# Reading the surface of TusD with a minibinder

An arginine stands out from a helix of TusD, a subunit of a sulfur transfer complex. It offers a binder both a charged tip to pair with and a long stem to lean against. We examine the surface around it through a ranked series of variants of a 63-residue minibinder. Every structure and binding outcome here is a computer prediction, and none has been measured at the bench.

The target's sequence: MKFLFILNDPPYGTERAYNALRLAINLLVKTEGAEVSVFLLGDGASASKSGQQTPNGYYNIERMLTSVLNKGGAVKVCGTCMDARGITESELVAGAHRSTMDELTELTSSTDKVLVF

The starting binder: RSAAVMALIERLRGISGEEAIYDNGENFMDTMMRQHPDQHSDDDFMYVLNAADQIIREQRAAA

Folding the sequences together gives this model.
Amino acid sequence: MKFLFILNDPPYGTERAYNALRLAINLLVKTEGAEVSVFLLGDGASASKSGQQTPNGYYNIERMLTSVLNKGGAVKVCGTCMDARGITESELVAGAHRSTMDELTELTSSTDKVLVF
Amino acid sequence: RSAAVMALIERLRGISGEEAIYDNGENFMDTMMRQHPDQHSDDDFMYVLNAADQIIREQRAAA
């Protein structure tokens, strides 16, 4: 079963990215045959930067994205959203890729469940 | 937390290298969650991930 997660919120300041990634990781671990794609839009693009250092005791969104990638999930980032924020592809978490509205359209049309956070 | 989870965290303290600490924690938890899904949850996974991060911070401060 194919799942698309569309994340709109920044990595910190709300729990939406955290809760979305908790579910994505749990699907990849416990749901046999689950295919997970994460698409980062708007302020969600900032979640994609490598080198995130959170306060002691705080969760780290970069580490959670890395967990998704290591478990065979895909992480894609809105290219125009990156450009607006000065984020380059070389600054992305390893395995995350710059993407497009055309690719988001294809992902949205071809997945079984679309979840928006 | 279960004895297995606490024993894992203690083992992580003896590992050098940030990626090695994360990989060991995540791989163990992936295995436990797949084999014993009624006994382990995403809360345990996140607990181990946060513990790994804290261990890494402690190692950096001691360097």

Our arginine is the target's R63, met by the binder's second and third helices. Mutations always belong to the binder, and each variant is built from and compared with the working design, the best one so far.

## Along helix 2

Modeling suggests that, with E26A and M33A, the binder loses affinity. Binder E26 pairs with target R63 and K71 and hydrogen-bonds to S67, while M33 rests on target V29 and K30. Alanine is probably too small for either job, though the variant has no reliable pose to inspect.

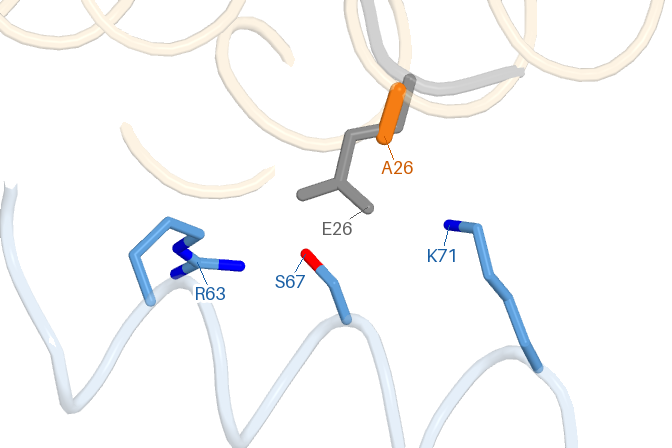
E26A, overlaid on the earlier pose, with the old side chain gray, the new one orange, and target R63, S67 and K71 blue. Dashes in these pictures mark polar contacts in a single prediction; only those that persist from model to model count as bonds in the text.

If we introduce D23T and D30E, the predicted verdict is little change, so the start stays. Glutamate keeps the salt bridge to target K71 and adds packing on V29. Binder position 23 only grazes target N70 either way.

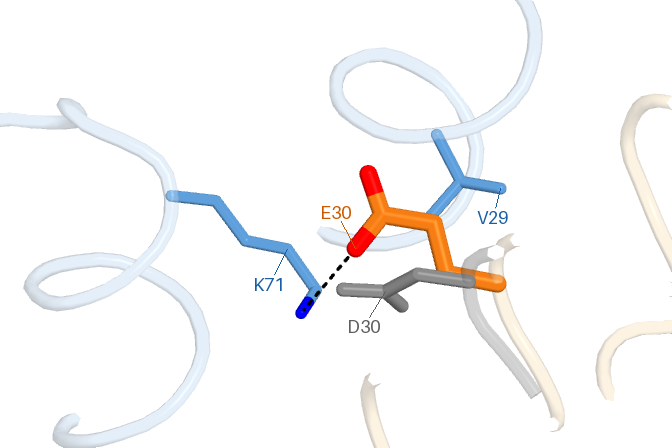
D30E beside target V29 and K71.

## Helix 3 and its neighbors

The M46A and R57M variant is expected to be less able to bind. Binder M46 lies against target M64, and R57 hydrogen-bonds to the target's T54 backbone and touches N56. The new pose is uncertain, but lost packing or the lost bond could be responsible.

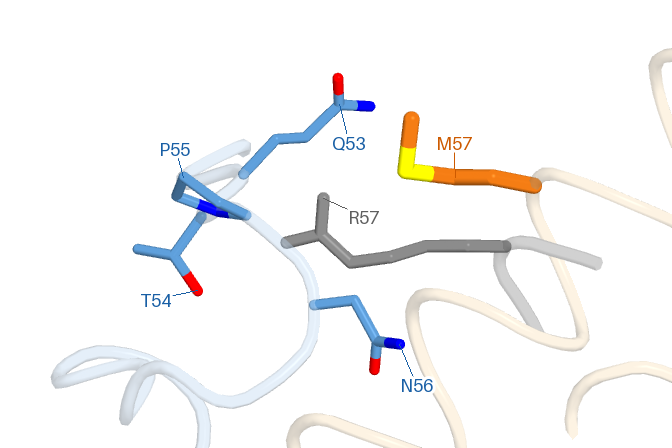
R57M near target Q53, T54, P55 and N56.

The D30V and D42I variant is predicted to bind more tightly, and it becomes the working design. Salt bridges to target K71 and R22 give way to packing: V30 on target V29, and I42 on target R22, I25 and N26. Binder E26 also lets go of target R63. Nonpolar contact here appears to outweigh the lost charge pairs.

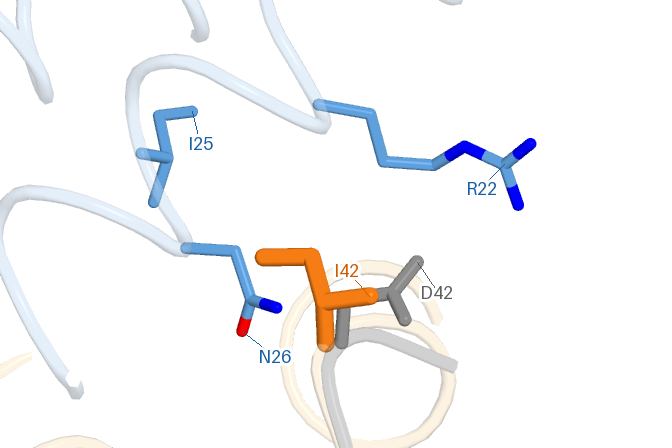
D42I beside target R22, I25 and N26.

Checked in silico, M46Y with R57F looks like a large downgrade. Binder M46 fits against target R22 and M64, where a rigid ring may be awkward, and phenylalanine cannot copy arginine's bond to target T54. No dependable pose emerges to test either idea.

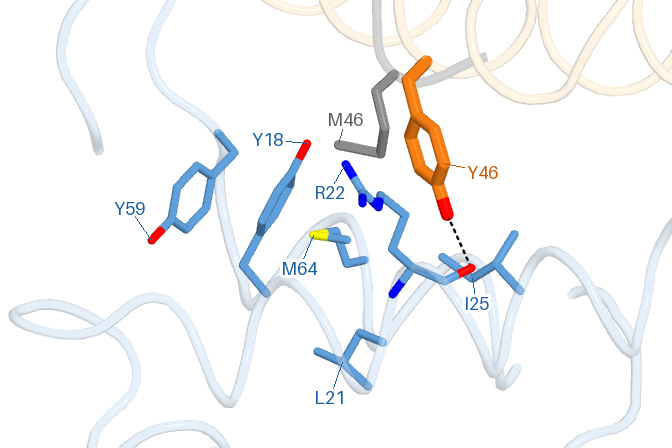
M46Y among target Y18, R22, Y59 and M64.

The F45E and L49D variant is predicted to lose a great deal of affinity. Binder F45 covers target I25 and K71, and L49 leans on target R63. The acids yield no clear pose despite the positive charges nearby, suggesting that these positions need to cover hydrocarbon.

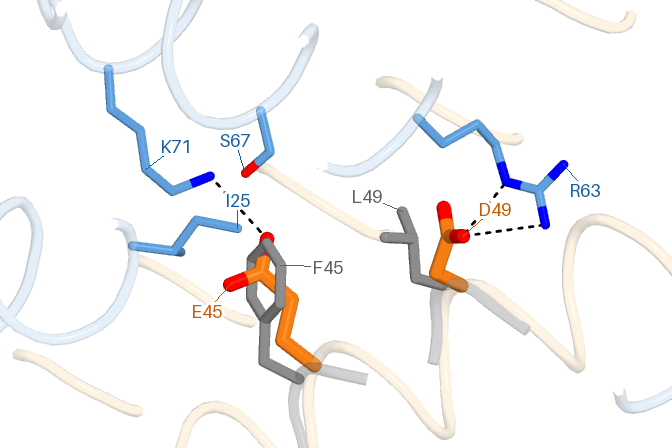
F45E and L49D with target I25, R63, S67 and K71.

Modeling suggests that M6E with I42D lowers affinity. Binder position 6 makes no lasting target contact either way. Aspartate restores the salt bridge to target R22 but gives up isoleucine's packing, and binder P37 loses its backbone bond to target K30. This again points toward packing at 42, although M6E may contribute.

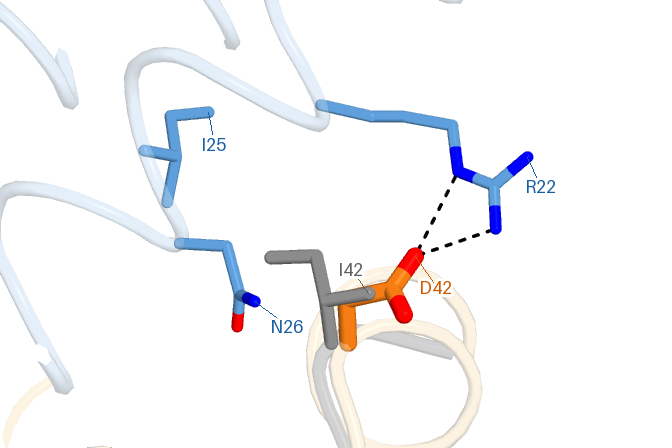
I42D facing target R22, I25 and N26.

## Around target S67 and K71

If we introduce D23L and E26P, the predicted verdict is severe impairment, with no trustworthy pose. Binder D23 only brushes target N70, but E26 bonds to target S67 and K71. Proline cannot supply those bonds and may also distort helix 2.

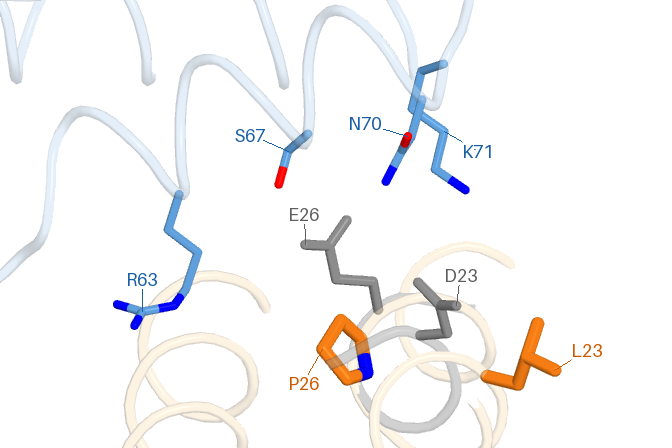
E26P and D23L near target R63, S67, N70 and K71.

The F45Y and Q54E variant is expected to bind about as well, and is not kept. Tyrosine preserves the packing on target I25 and K71 and adds hydrogen bonds to S67 and K71. Binder E54 settles against target N56, which also gains a bond from binder R57. These gains may be offset as binder R34, P37 and H40 lose hydrogen bonds at target L28 and K30.

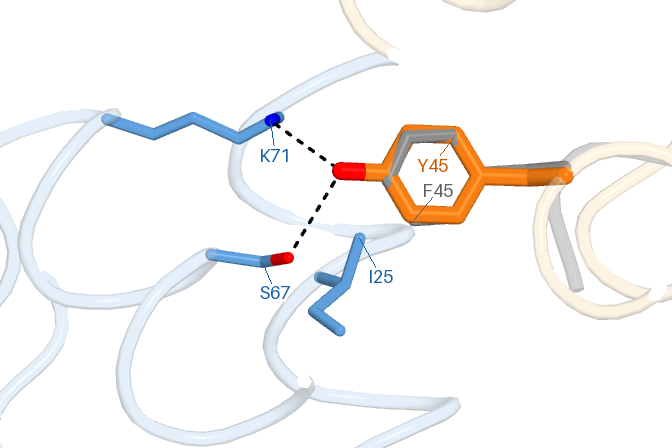
F45Y beside target I25, S67 and K71.

## Across the target's helices

The I42N and R57Y variant is expected to bind far more weakly. Of isoleucine's partners, asparagine keeps only target N26, while tyrosine loses hold of target T54 and N56. Some contacts at target V29 and K30 also disappear, so the interface seems to loosen broadly.

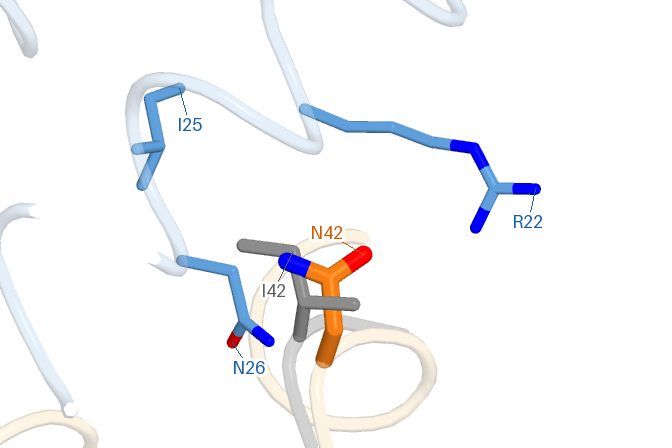
I42N with target R22, I25 and N26.

Checked in silico, Y22Q with F45K looks like a major downgrade. Both mutations remove rings, Y22 from target R63 and F45 from target I25 and K71. The variant cannot be placed with confidence, but lost packing and repulsion from target K71 are plausible causes.

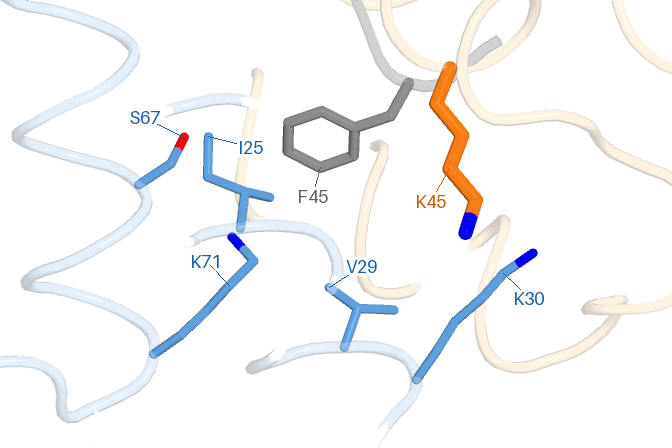
F45K, overlaid on the earlier pose, near target I25, V29 and K71.

The D23H and M33F variant is predicted to lose affinity sharply. Binder D23 hardly meets the target, whereas M33 lies across target V29 and K30. A stiff ring may fit there less well than methionine, though without a settled pose we cannot separate the mutations.

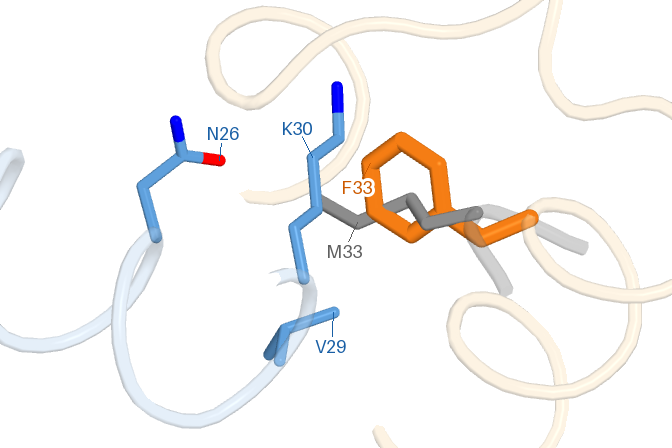
M33F beside target N26, V29 and K30.

## The target's loop

Modeling suggests that, with N50Q and I56V, the binder gains affinity, and both mutations carry forward. Binder N50 only skims target G57, Y58 and Y59, while glutamine, one carbon longer, rests against both tyrosines. That reach is the likelier explanation, since binder position 56 has no regular target contact. The gain comes despite lost contacts at target L28, K30 and N56.

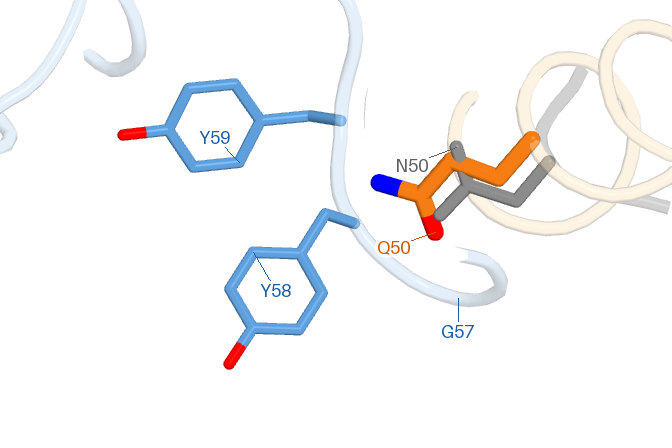
N50Q alongside target G57, Y58 and Y59.

If we introduce S41D and R57Q, the predicted verdict is improvement, giving us a new working design. Binder position 41 has no consistent partner before or after. Glutamine gives up arginine's hydrogen bonds to target T54 and N56 and merely grazes Q53 and T54. The contacts do not explain this gain.

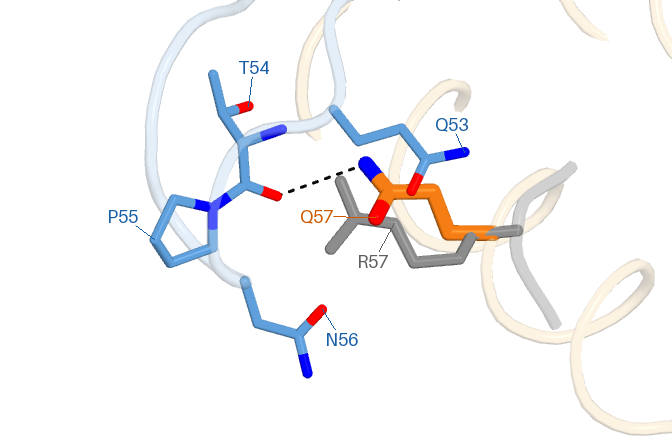
R57Q near target Q53, T54, P55 and N56.

## Around target R22 and R63

The D23G and I42E variant is expected to be far less able to bind. Glutamate trades isoleucine's packing for a salt bridge to target R22, and binder R34 and M46 lose packing on target V29 and R22, respectively. Glycine drops a faint contact with target N70 and may weaken helix 2.

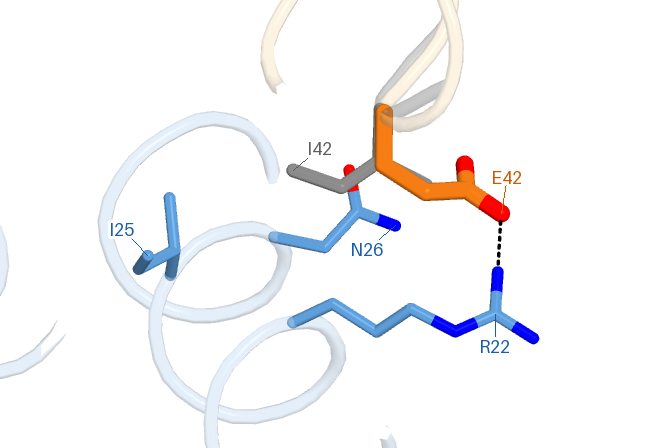
I42E facing target R22, I25 and N26.

The E19Y and Q57N variant is predicted to bind much less tightly, and its pose is unresolved. Binder E19 forms a salt bridge with target R63, while Q57 scarcely reaches the target's loop. Losing the charge pair is therefore the stronger suspect.

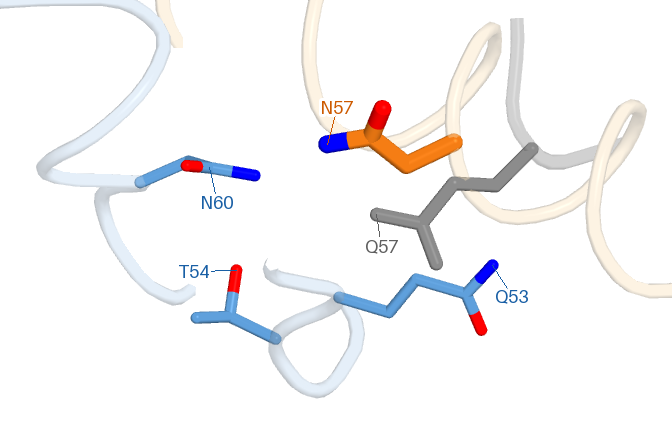
Q57N, overlaid on the earlier pose, near target Q53, T54 and N60.

Checked in silico, D43Q with M46W looks like a steep downgrade. In the working design, D43 pairs with target R22, and M46 nestles among target Y18, R22 and M64. The variant has no reliable pose, perhaps because the charge is gone or because tryptophan crowds the space.

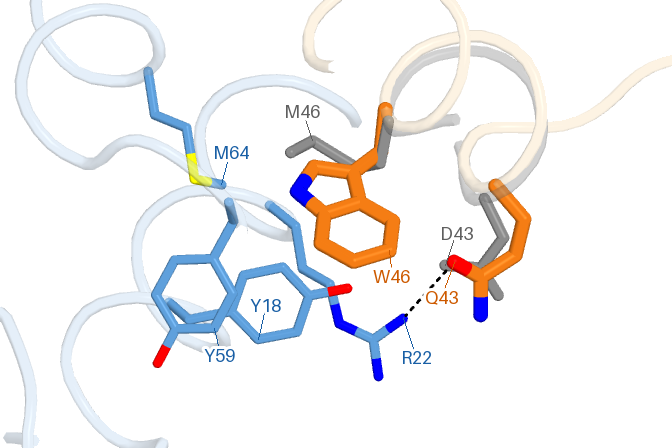
M46W and D43Q among target Y18, R22, Y59 and M64.

The E19G and F45V variant is predicted to lose much of its affinity. Glycine gives up the salt bridge to target R63, and valine apparently falls short of target I25 and K71. Neither holds a target contact, and new packing of binder E26 on target S67 does not compensate.

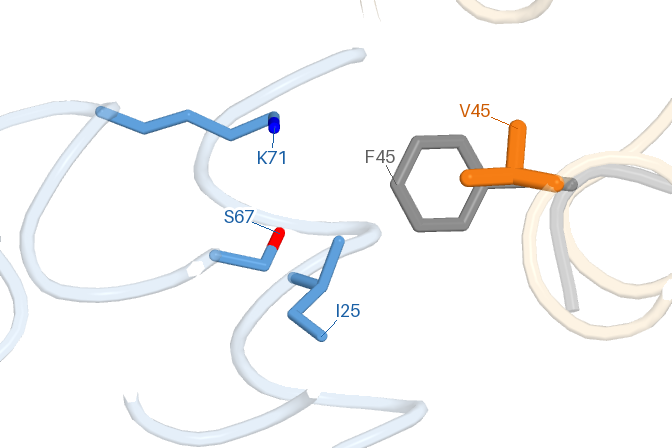
F45V with target I25, S67 and K71.

Modeling suggests that V30L with M46Q greatly reduces affinity, leaving the pose uncertain. Leucine adds bulk where binder V30 meets target V29. Glutamine roughly matches methionine in length, but its polar amide may suit the space among target Y18, R22 and M64 poorly.

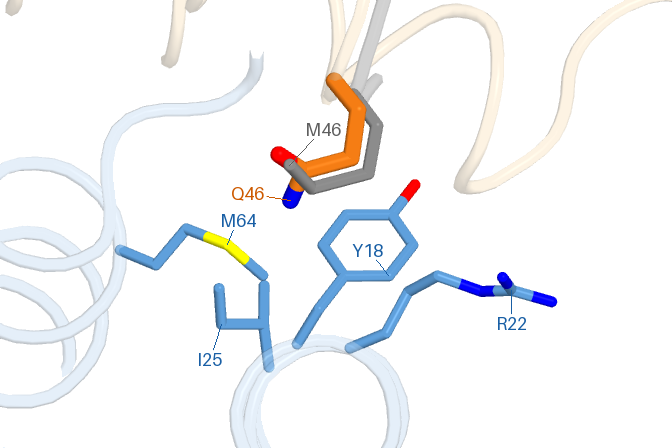
M46Q among target Y18, R22, I25 and M64.

## The whole interface

The best design carries D30V, S41D, D42I, N50Q, I56V and R57Q. It is predicted to bind far better than the start, and its interface is modeled with confidence.

Its sequence: RSAAVMALIERLRGISGEEAIYDNGENFMVTMMRQHPDQHDIDDFMYVLQAADQIVQEQRAAA

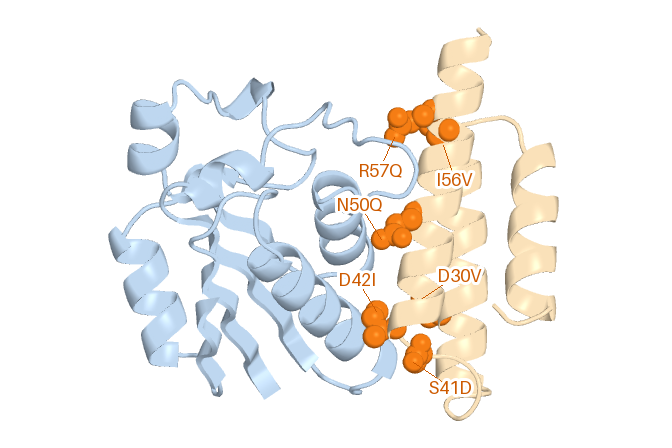
The final complex, with the target pale blue, the binder pale orange, and side chains that differ from the start as orange spheres.

So what does TusD want from a binder? Mutations come in pairs here, so each preference is an inference. On helix 3, the predictions favor a hydrophobic stripe: isoleucine at 42 against target R22, I25 and N26, phenylalanine or tyrosine at 45 against target I25 and K71, methionine at 46 among target Y18, R22 and M64, and leucine at 49 over target R63 and M64. Glutamine at 50 extends the contact to target Y58 and Y59.

Around that stripe, they favor acids at binder positions 19, 26 and 43, paired with target R63, K71 and R22, respectively. Helix 2 adds packing, with Y22 on target R63 and both V30 and M33 on target V29. Binder position 57 does well with glutamine, for reasons the contacts leave open.

The predictions argue against charged or polar replacements at 42, small or charged ones at 45, an acid at 49, shrinking, enlarging or adding polarity to methionine at 46, and proline or glycine within helix 2. Above all, they favor treating the target's arginines and lysines as surfaces to pack against as well as charges to pair with.